# A minibinder against a YCII-related domain

The binder covers a surface formed by one helix, the end of a strand and neighbouring loops on a YCII-related domain-containing protein from Hyphomicrobiales. The binder itself is helical and 80 residues long.

Target sequence: MSTITYFIVLSFVRDADDALIAEQPIEMPSASLAEATAERMACVKAGAVALSRTGDPAAGAFGEAVILARFGEVPDDLDEFT

Starting binder: SMTDDEYAQALSDLETLYRKIGQVGAGEEEGYTLEDILEEAKAIRDKLLKEGDKSDDFYKDVLKAFEEFIEDLEEYIKNN

In silico complex, binder last:
Amino acid sequence: MSTITYFIVLSFVRDADDALIAEQPIEMPSASLAEATAERMACVKAGAVALSRTGDPAAGAFGEAVILARFGEVPDDLDEFT
Amino acid sequence: SMTDDEYAQALSDLETLYRKIGQVGAGEEEGYTLEDILEEAKAIRDKLLKEGDKSDDFYKDVLKAFEEFIEDLEEYIKNN
Repeated sequence: MSTITYFIVLSFVRDADDALIAEQPIEMPSASLAEATAERMACVKAGAVALSRTGDPAAGAFGEAVILARFGEVPDDLDEFT
Repeated sequence: SMTDDEYAQALSDLETLYRKIGQVGAGEEEGYTLEDILEEAKAIRDKLLKEGDKSDDFYKDVLKAFEEFIEDLEEYIKNN
């Protein structure tokens, strides 16, 4: 198997200047748990997003992040967080 | 009965439990399992049921968050 897929949740909070700030990513063992986690975190954070990426770690080649679900306030441009 | 600060602490603890799932999945925690995480979540849920104000919207939101976490993690463990 030369490629892997991994799943993460990014949550977002507002700082003292009302700027939307990404929190440390949470790796999840499945897409469905990542989606559920993002949904739940958005109830208590400004927003959250579940993502996946697929790539070949031996080649150091990863595709674009795929948005699995987004909830609440999520930045339009996620590239700087992935 | 529980205070808003105690409900907020419970939500902070829940976020820590989410992060522990990732740590266990990455092999970073020897002797610590998804079932241990589940038991910690259940302990907090049981405190909420015993001590929380059932008419309080903050209580309802926090309890729901814990019950959903427990359900999702139990389902994941059962299927994996």

The target's strand and loop run from E23 to S30, while its helix presents L33, A36, T37, R40, M41 and V44, followed by K45. All structures and binding outcomes here are computer predictions, not measurements. Each design is compared with the template, the best binder so far, and its mutations carry forward only if it improves on that template.

## 1. R19→S

Binder R19, in helix 1, lies against target Q24 and I26 and hydrogen-bonds to the Q24 backbone. The R19→S variant is predicted to bind less strongly. No reliable placement emerges for it, so we can only suppose that the starting interface depends on contacts serine cannot supply.

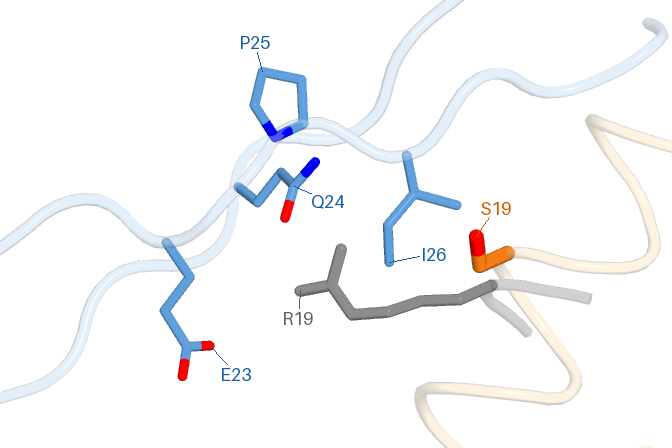
R19→S beside target E23, Q24, P25 and I26, with the old side chain gray, the new one orange and target residues blue. Here and below, any dashes link polar atoms that lie close in one sampled model; the text goes by what most predictions agree on, which may be fewer bonds.

## 2. Q23→P

Binder Q23, in helix 1, has no lasting contact with the target. In the prediction, Q23→P makes the binder bind far better, and this design becomes the template.

Proline only grazes target E27, but neighbouring binder G22 gains a backbone-to-backbone hydrogen bond with that residue. Binder Y18 reaches target M41 and binder Y76 reaches target S30, while binder L11 and E15 lose their packing against target V44 and M41, respectively. Proline may work indirectly, shaping the backbone to meet the target loop.

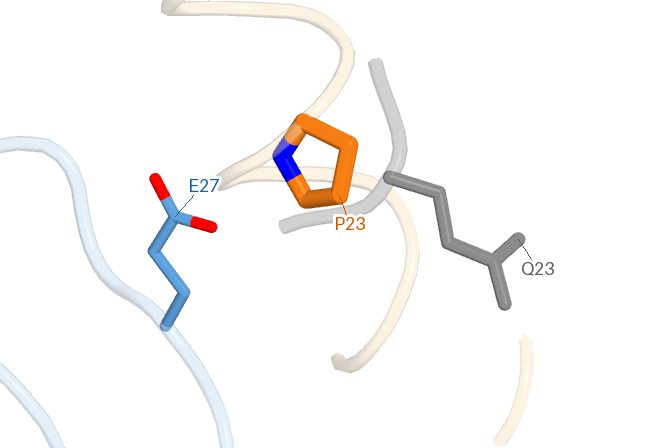
Q23→P with target E27.

## 3. G22→A/E68→G

Binder G22 makes that backbone bond, and E68, in helix 3, forms a salt bridge with target R40. Against the template, the predicted advantage goes to the variant, and both mutations carry forward.

A22 packs against target E27 and M28 in place of the hydrogen bond, while G68 hardly reaches R40. Binder Y18 adds target I26 and M28, binder I21 adds L33, and binder Y76 leaves S30. Broader nonpolar packing plausibly outweighs the lost bonds, though neither mutation can be credited alone.

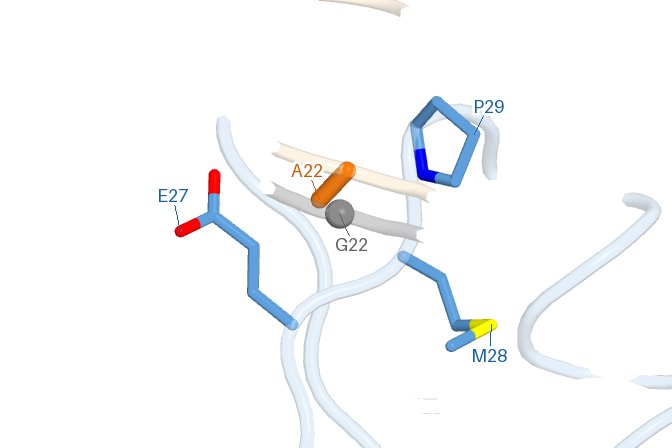
G22→A with target E27, M28 and P29.

## 4. Y18→F/R19→V

Binder Y18 spans target I26, M28, T37 and M41, and binder R19 now hydrogen-bonds to the backbone of target Q24 and P25. Introducing Y18→F/R19→V is expected to lower binding. F18 keeps the same partners, whereas V19 retains only I26. Either the missing hydroxyl or the lost backbone bonds could be responsible.

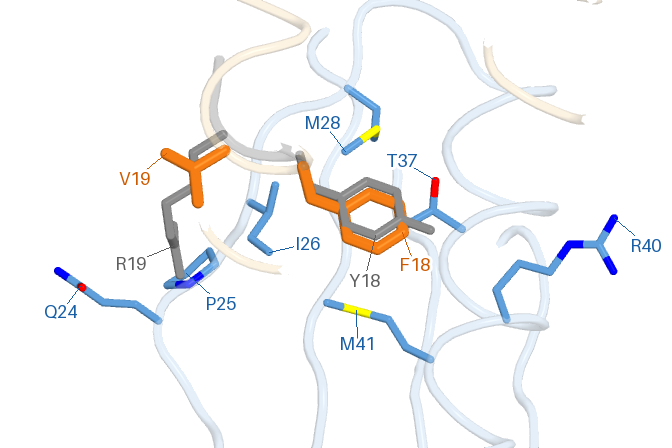
Y18→F/R19→V with target Q24, P25, I26, M28, T37 and M41.

## 5. L11→P

Binder L11, in helix 1, makes no steady contact in this template. The predicted consequence of L11→P is weakened binding.

P11 touches target V44, and binder L14 and E15 meet target M41. However, binder Y18 loses target M28, and binder E71 loses a salt bridge to target R40. A proline within the helix probably distorts it and shifts contacts elsewhere.

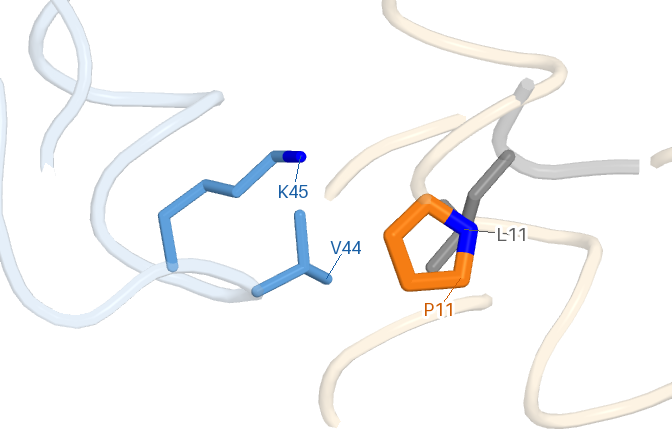
L11→P with target V44 and K45.

## 6. E15→D/Y18→F

Binder E15, in helix 1, pairs with target K45 while sitting near the like-charged target E23. Binder Y18 bridges the target's loop and helix. What E15→D/Y18→F does, in the model, is reduce binding. Both new residues keep their partners, so the contacts do not explain the loss.

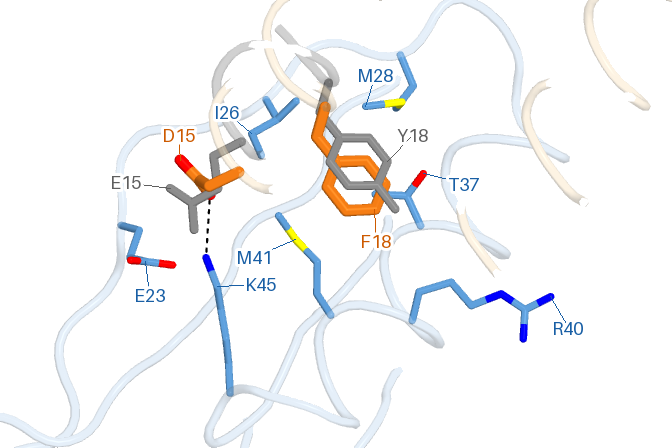
E15→D/Y18→F with target E23, I26, M28, T37, M41 and K45.

## 7. E15→Y/E71→Q

Binder E15 and E71 form salt bridges with target K45 and R40, respectively. The E15→Y/E71→Q variant is predicted to bind far less strongly. The binder docks differently, with Y15 on target E27, M28 and P29 and Q71 out of steady contact. The two charge pairs may help set its orientation.

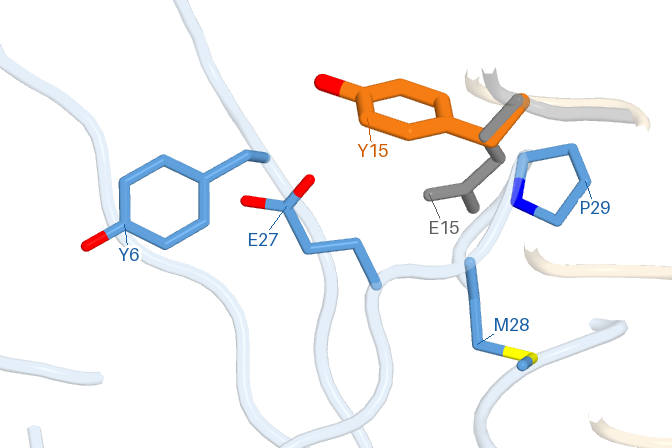
E15→Y with target Y6, E27, M28 and P29, the old binder laid onto the new pose.

## 8. E15→K/G68→L

Binder E15 lies near target E23 and K45, and binder G68 just brushes target R40. As modelled, E15→K/G68→L makes the binder bind far worse.

K15 pairs with target E23 and touches I26, but now faces the positive K45. L68 rests on target R40, whose bridge to binder E71 disappears. Repulsion at K45, crowding at R40 or both may outweigh the new contacts.

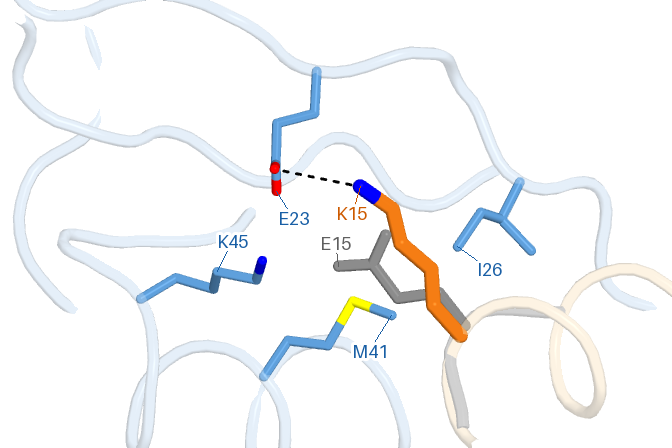
E15→K with target E23, I26, M41 and K45.

## 9. R19→V/Y76→E

Binder R19 holds the target loop's backbone, and Y76, in helix 3, covers target P29 and L33. Against the template, predicted binding is a tie, so neither mutation is kept.

V19 touches only target I26. E76 preserves the packing and adds a hydrogen bond to target S30, while binder E15 no longer sits close to target E23. Gains may offset losses, or both positions may simply be tolerant.

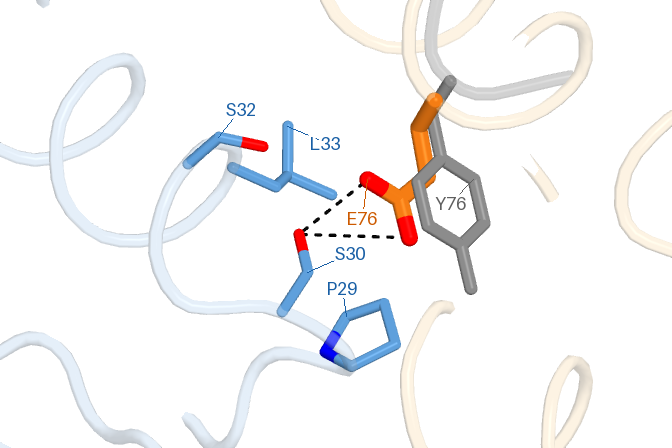
Y76→E with target P29, S30, S32 and L33.

## 10. R19→V/D72→W

Binder R19 contacts target Q24 to I26, and D72, in helix 3, forms a salt bridge with target R40. Introducing R19→V/D72→W is expected to lower binding sharply. The model finds no dependable pose. Because V19 is tolerated in design 9, suspicion falls on exchanging the small acid for a bulky ring.

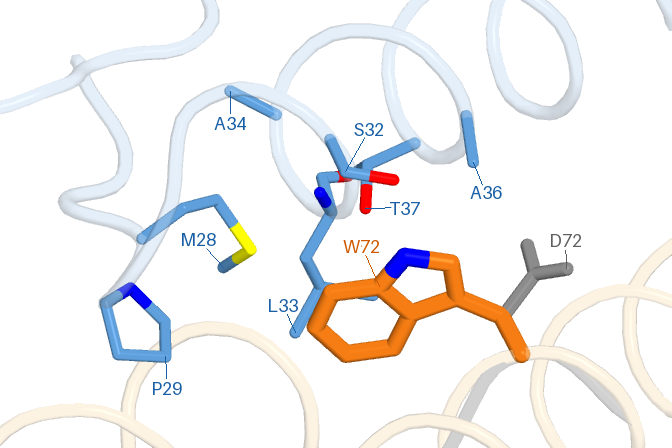
D72→W with target residues including L33, A36 and T37, the variant laid onto the template's pose.

## 11. Y18→F/D57→S

Binder Y18 touches target I26, M28, T37 and M41, whereas D57, in helix 3, has no stable target partner. The computed consequence of Y18→F/D57→S is weakened binding.

The contacts are unchanged and offer no explanation. Still, designs 4, 6 and 11 all contain F18 and all lose ground, suggesting that the hydroxyl matters, although none isolates it.

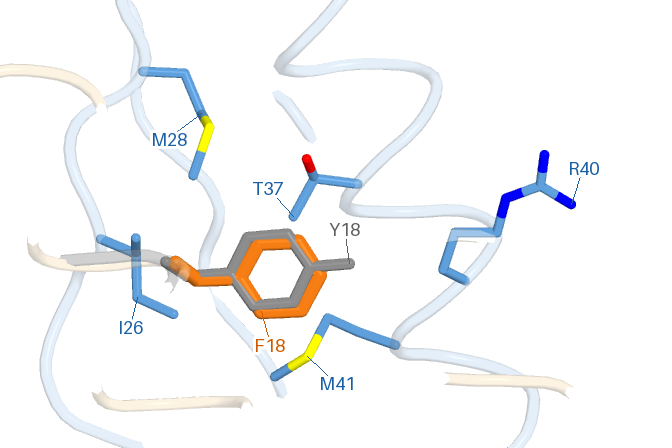
Y18→F with target I26, M28, T37, R40 and M41.

## 12. Y18→R/E71→H

Binder Y18 occupies a largely nonpolar patch, and binder E71 pairs with target R40. What Y18→R/E71→H does is greatly reduce predicted binding. The pose changes, leaving R18 skimming target E27 and H71 without a steady partner. Losing both aromatic packing and a salt bridge likely unseats the binder.

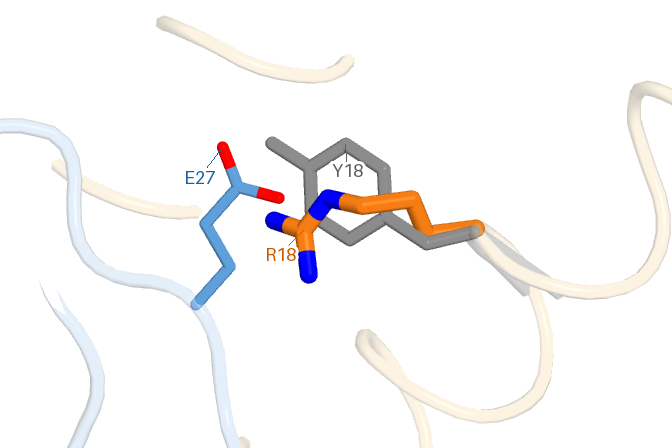
Y18→R with target E27, the old binder laid onto the new pose.

## 13. D72→P

Binder D72 shares target R40 with its neighbour E71. The D72→P variant is predicted to bind much less strongly.

P72 rests on target A36, and both salt bridges to R40 vanish. Target M28 trades binder A22 for I21, and binder Y76 regains target S30. Lost charge and a proline-distorted helix 3 are both plausible causes.

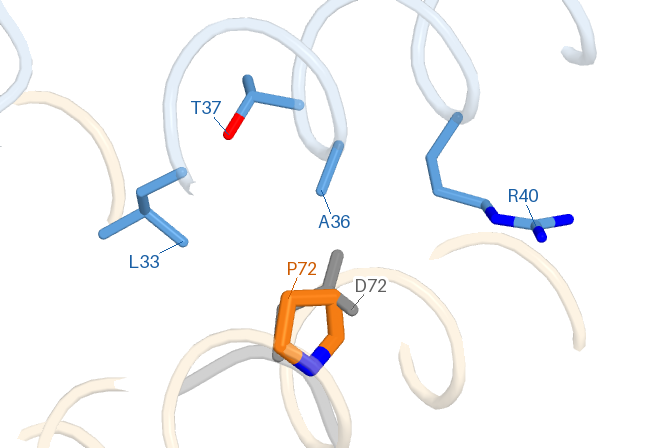
D72→P with target L33, A36, T37 and R40.

## 14. R19→P/A22→R

Binder R19 bonds to the target loop, and binder A22 sits against target E27 and M28. By prediction, R19→P/A22→R makes the binder bind far worse.

P19 and R22 make only glancing contact with target I26 and P29, respectively. Binder P23 and Y76 pick up target P29 and S30, but binder I21 loses target L33. Proline may bend helix 1, and arginine may fit poorly against the loop.

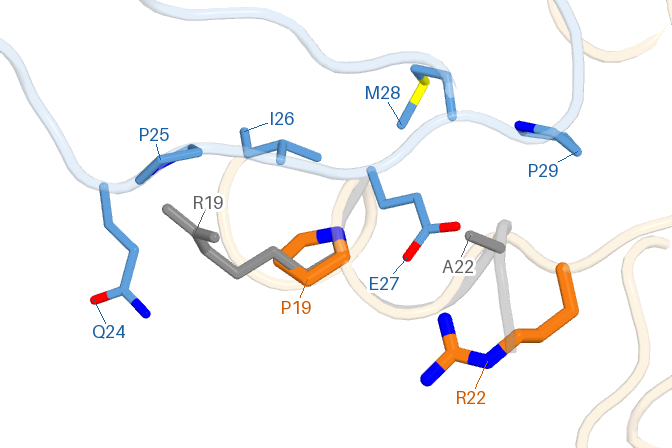
R19→P/A22→R with the target loop from Q24 to P29.

## 15. I21→M/A22→E

Binder I21 contacts target P29 and L33, while binder A22 contacts target E27 and M28. In this comparison, the predicted advantage goes to the template by a wide margin. No trustworthy pose is available. E22 might repel target E27, but the loss of isoleucine's branched shape could also contribute.

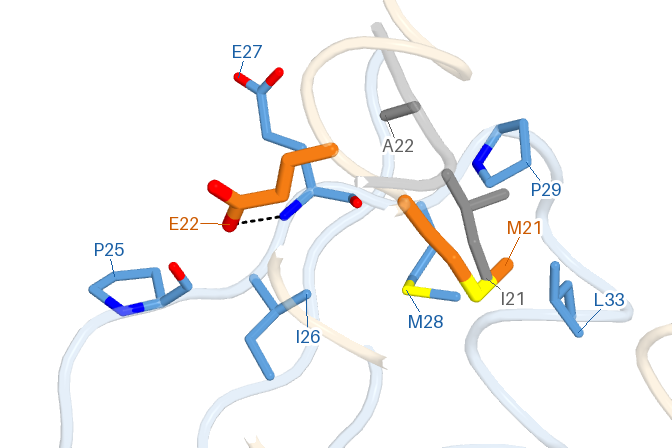
I21→M/A22→E with target P25 to P29 and L33.

## 16. A22→L/D61→L

Binder A22 lies on target E27 and M28, and D61, in helix 3, scarcely reaches target V44. Introducing A22→L/D61→L is expected to raise binding, and this design becomes the template.

L22 packs against target E27 and P29, and L61 against target V44, although binder Y18 loses target M41. Each leucine gives a nonpolar target residue a matching partner, so either or both may explain the gain.

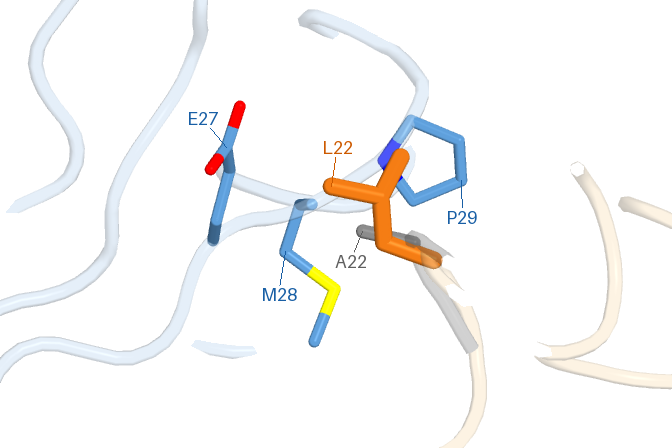
A22→L with target E27, M28 and P29.

## 17. R19→N

Binder R19 still bonds to the backbone of target Q24 and P25 and leans on Q24 and I26. The predicted consequence of R19→N is roughly preserved binding, and the template stays.

N19 touches only target I26, so the backbone bonds appear dispensable here. The contrast with design 1 may reflect the different side chain or a better-supported interface.

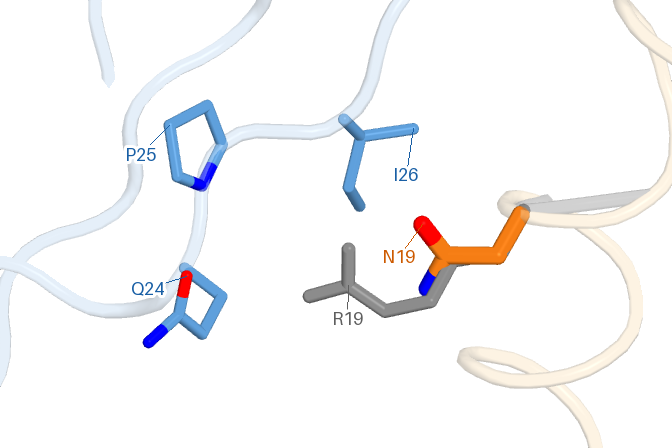
R19→N with target Q24, P25 and I26.

## What this target wants from a binder

Design 16 ranks best, with predicted binding far better than the start and a confidently modelled interface. Relative to the start, it carries G22→L/Q23→P/D61→L/E68→G.

Final binder: SMTDDEYAQALSDLETLYRKILPVGAGEEEGYTLEDILEEAKAIRDKLLKEGDKSDDFYKLVLKAFEGFIEDLEEYIKNN

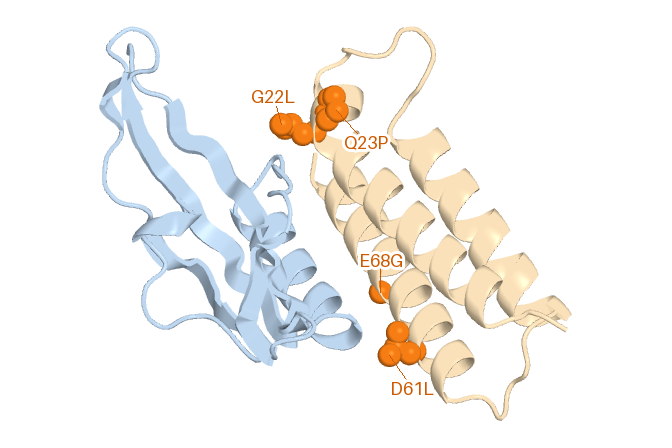
The final complex, with the target pale blue, the binder pale orange and side chains that differ from the start as orange spheres.

On binder helix 1, the predictions favor tyrosine at 18 across target I26, M28 and T37, nonpolar side chains at 21 and 22 around target P29, and proline at 23, which probably acts through backbone shape. They also favor keeping glutamate at 15 opposite target K45.

On helix 3, they favor acids at 71 and 72 facing target R40. Leucine at 61, against target V44, and glycine at 68 each belong to a favorable pair of mutations, but neither is tested alone. Binder positions 19 and 76 touch the target yet accept some substitutions, depending on context.

The predictions disfavor proline at binder positions 11 and 72, and serine at 19 in the starting design. On the less certain evidence of paired mutations, they also argue against proline at 19, charge at 22, and replacing E15 or Y18. Overall, they favor nonpolar packing across the target's loop and helix, flanked by acids that meet its positive charges.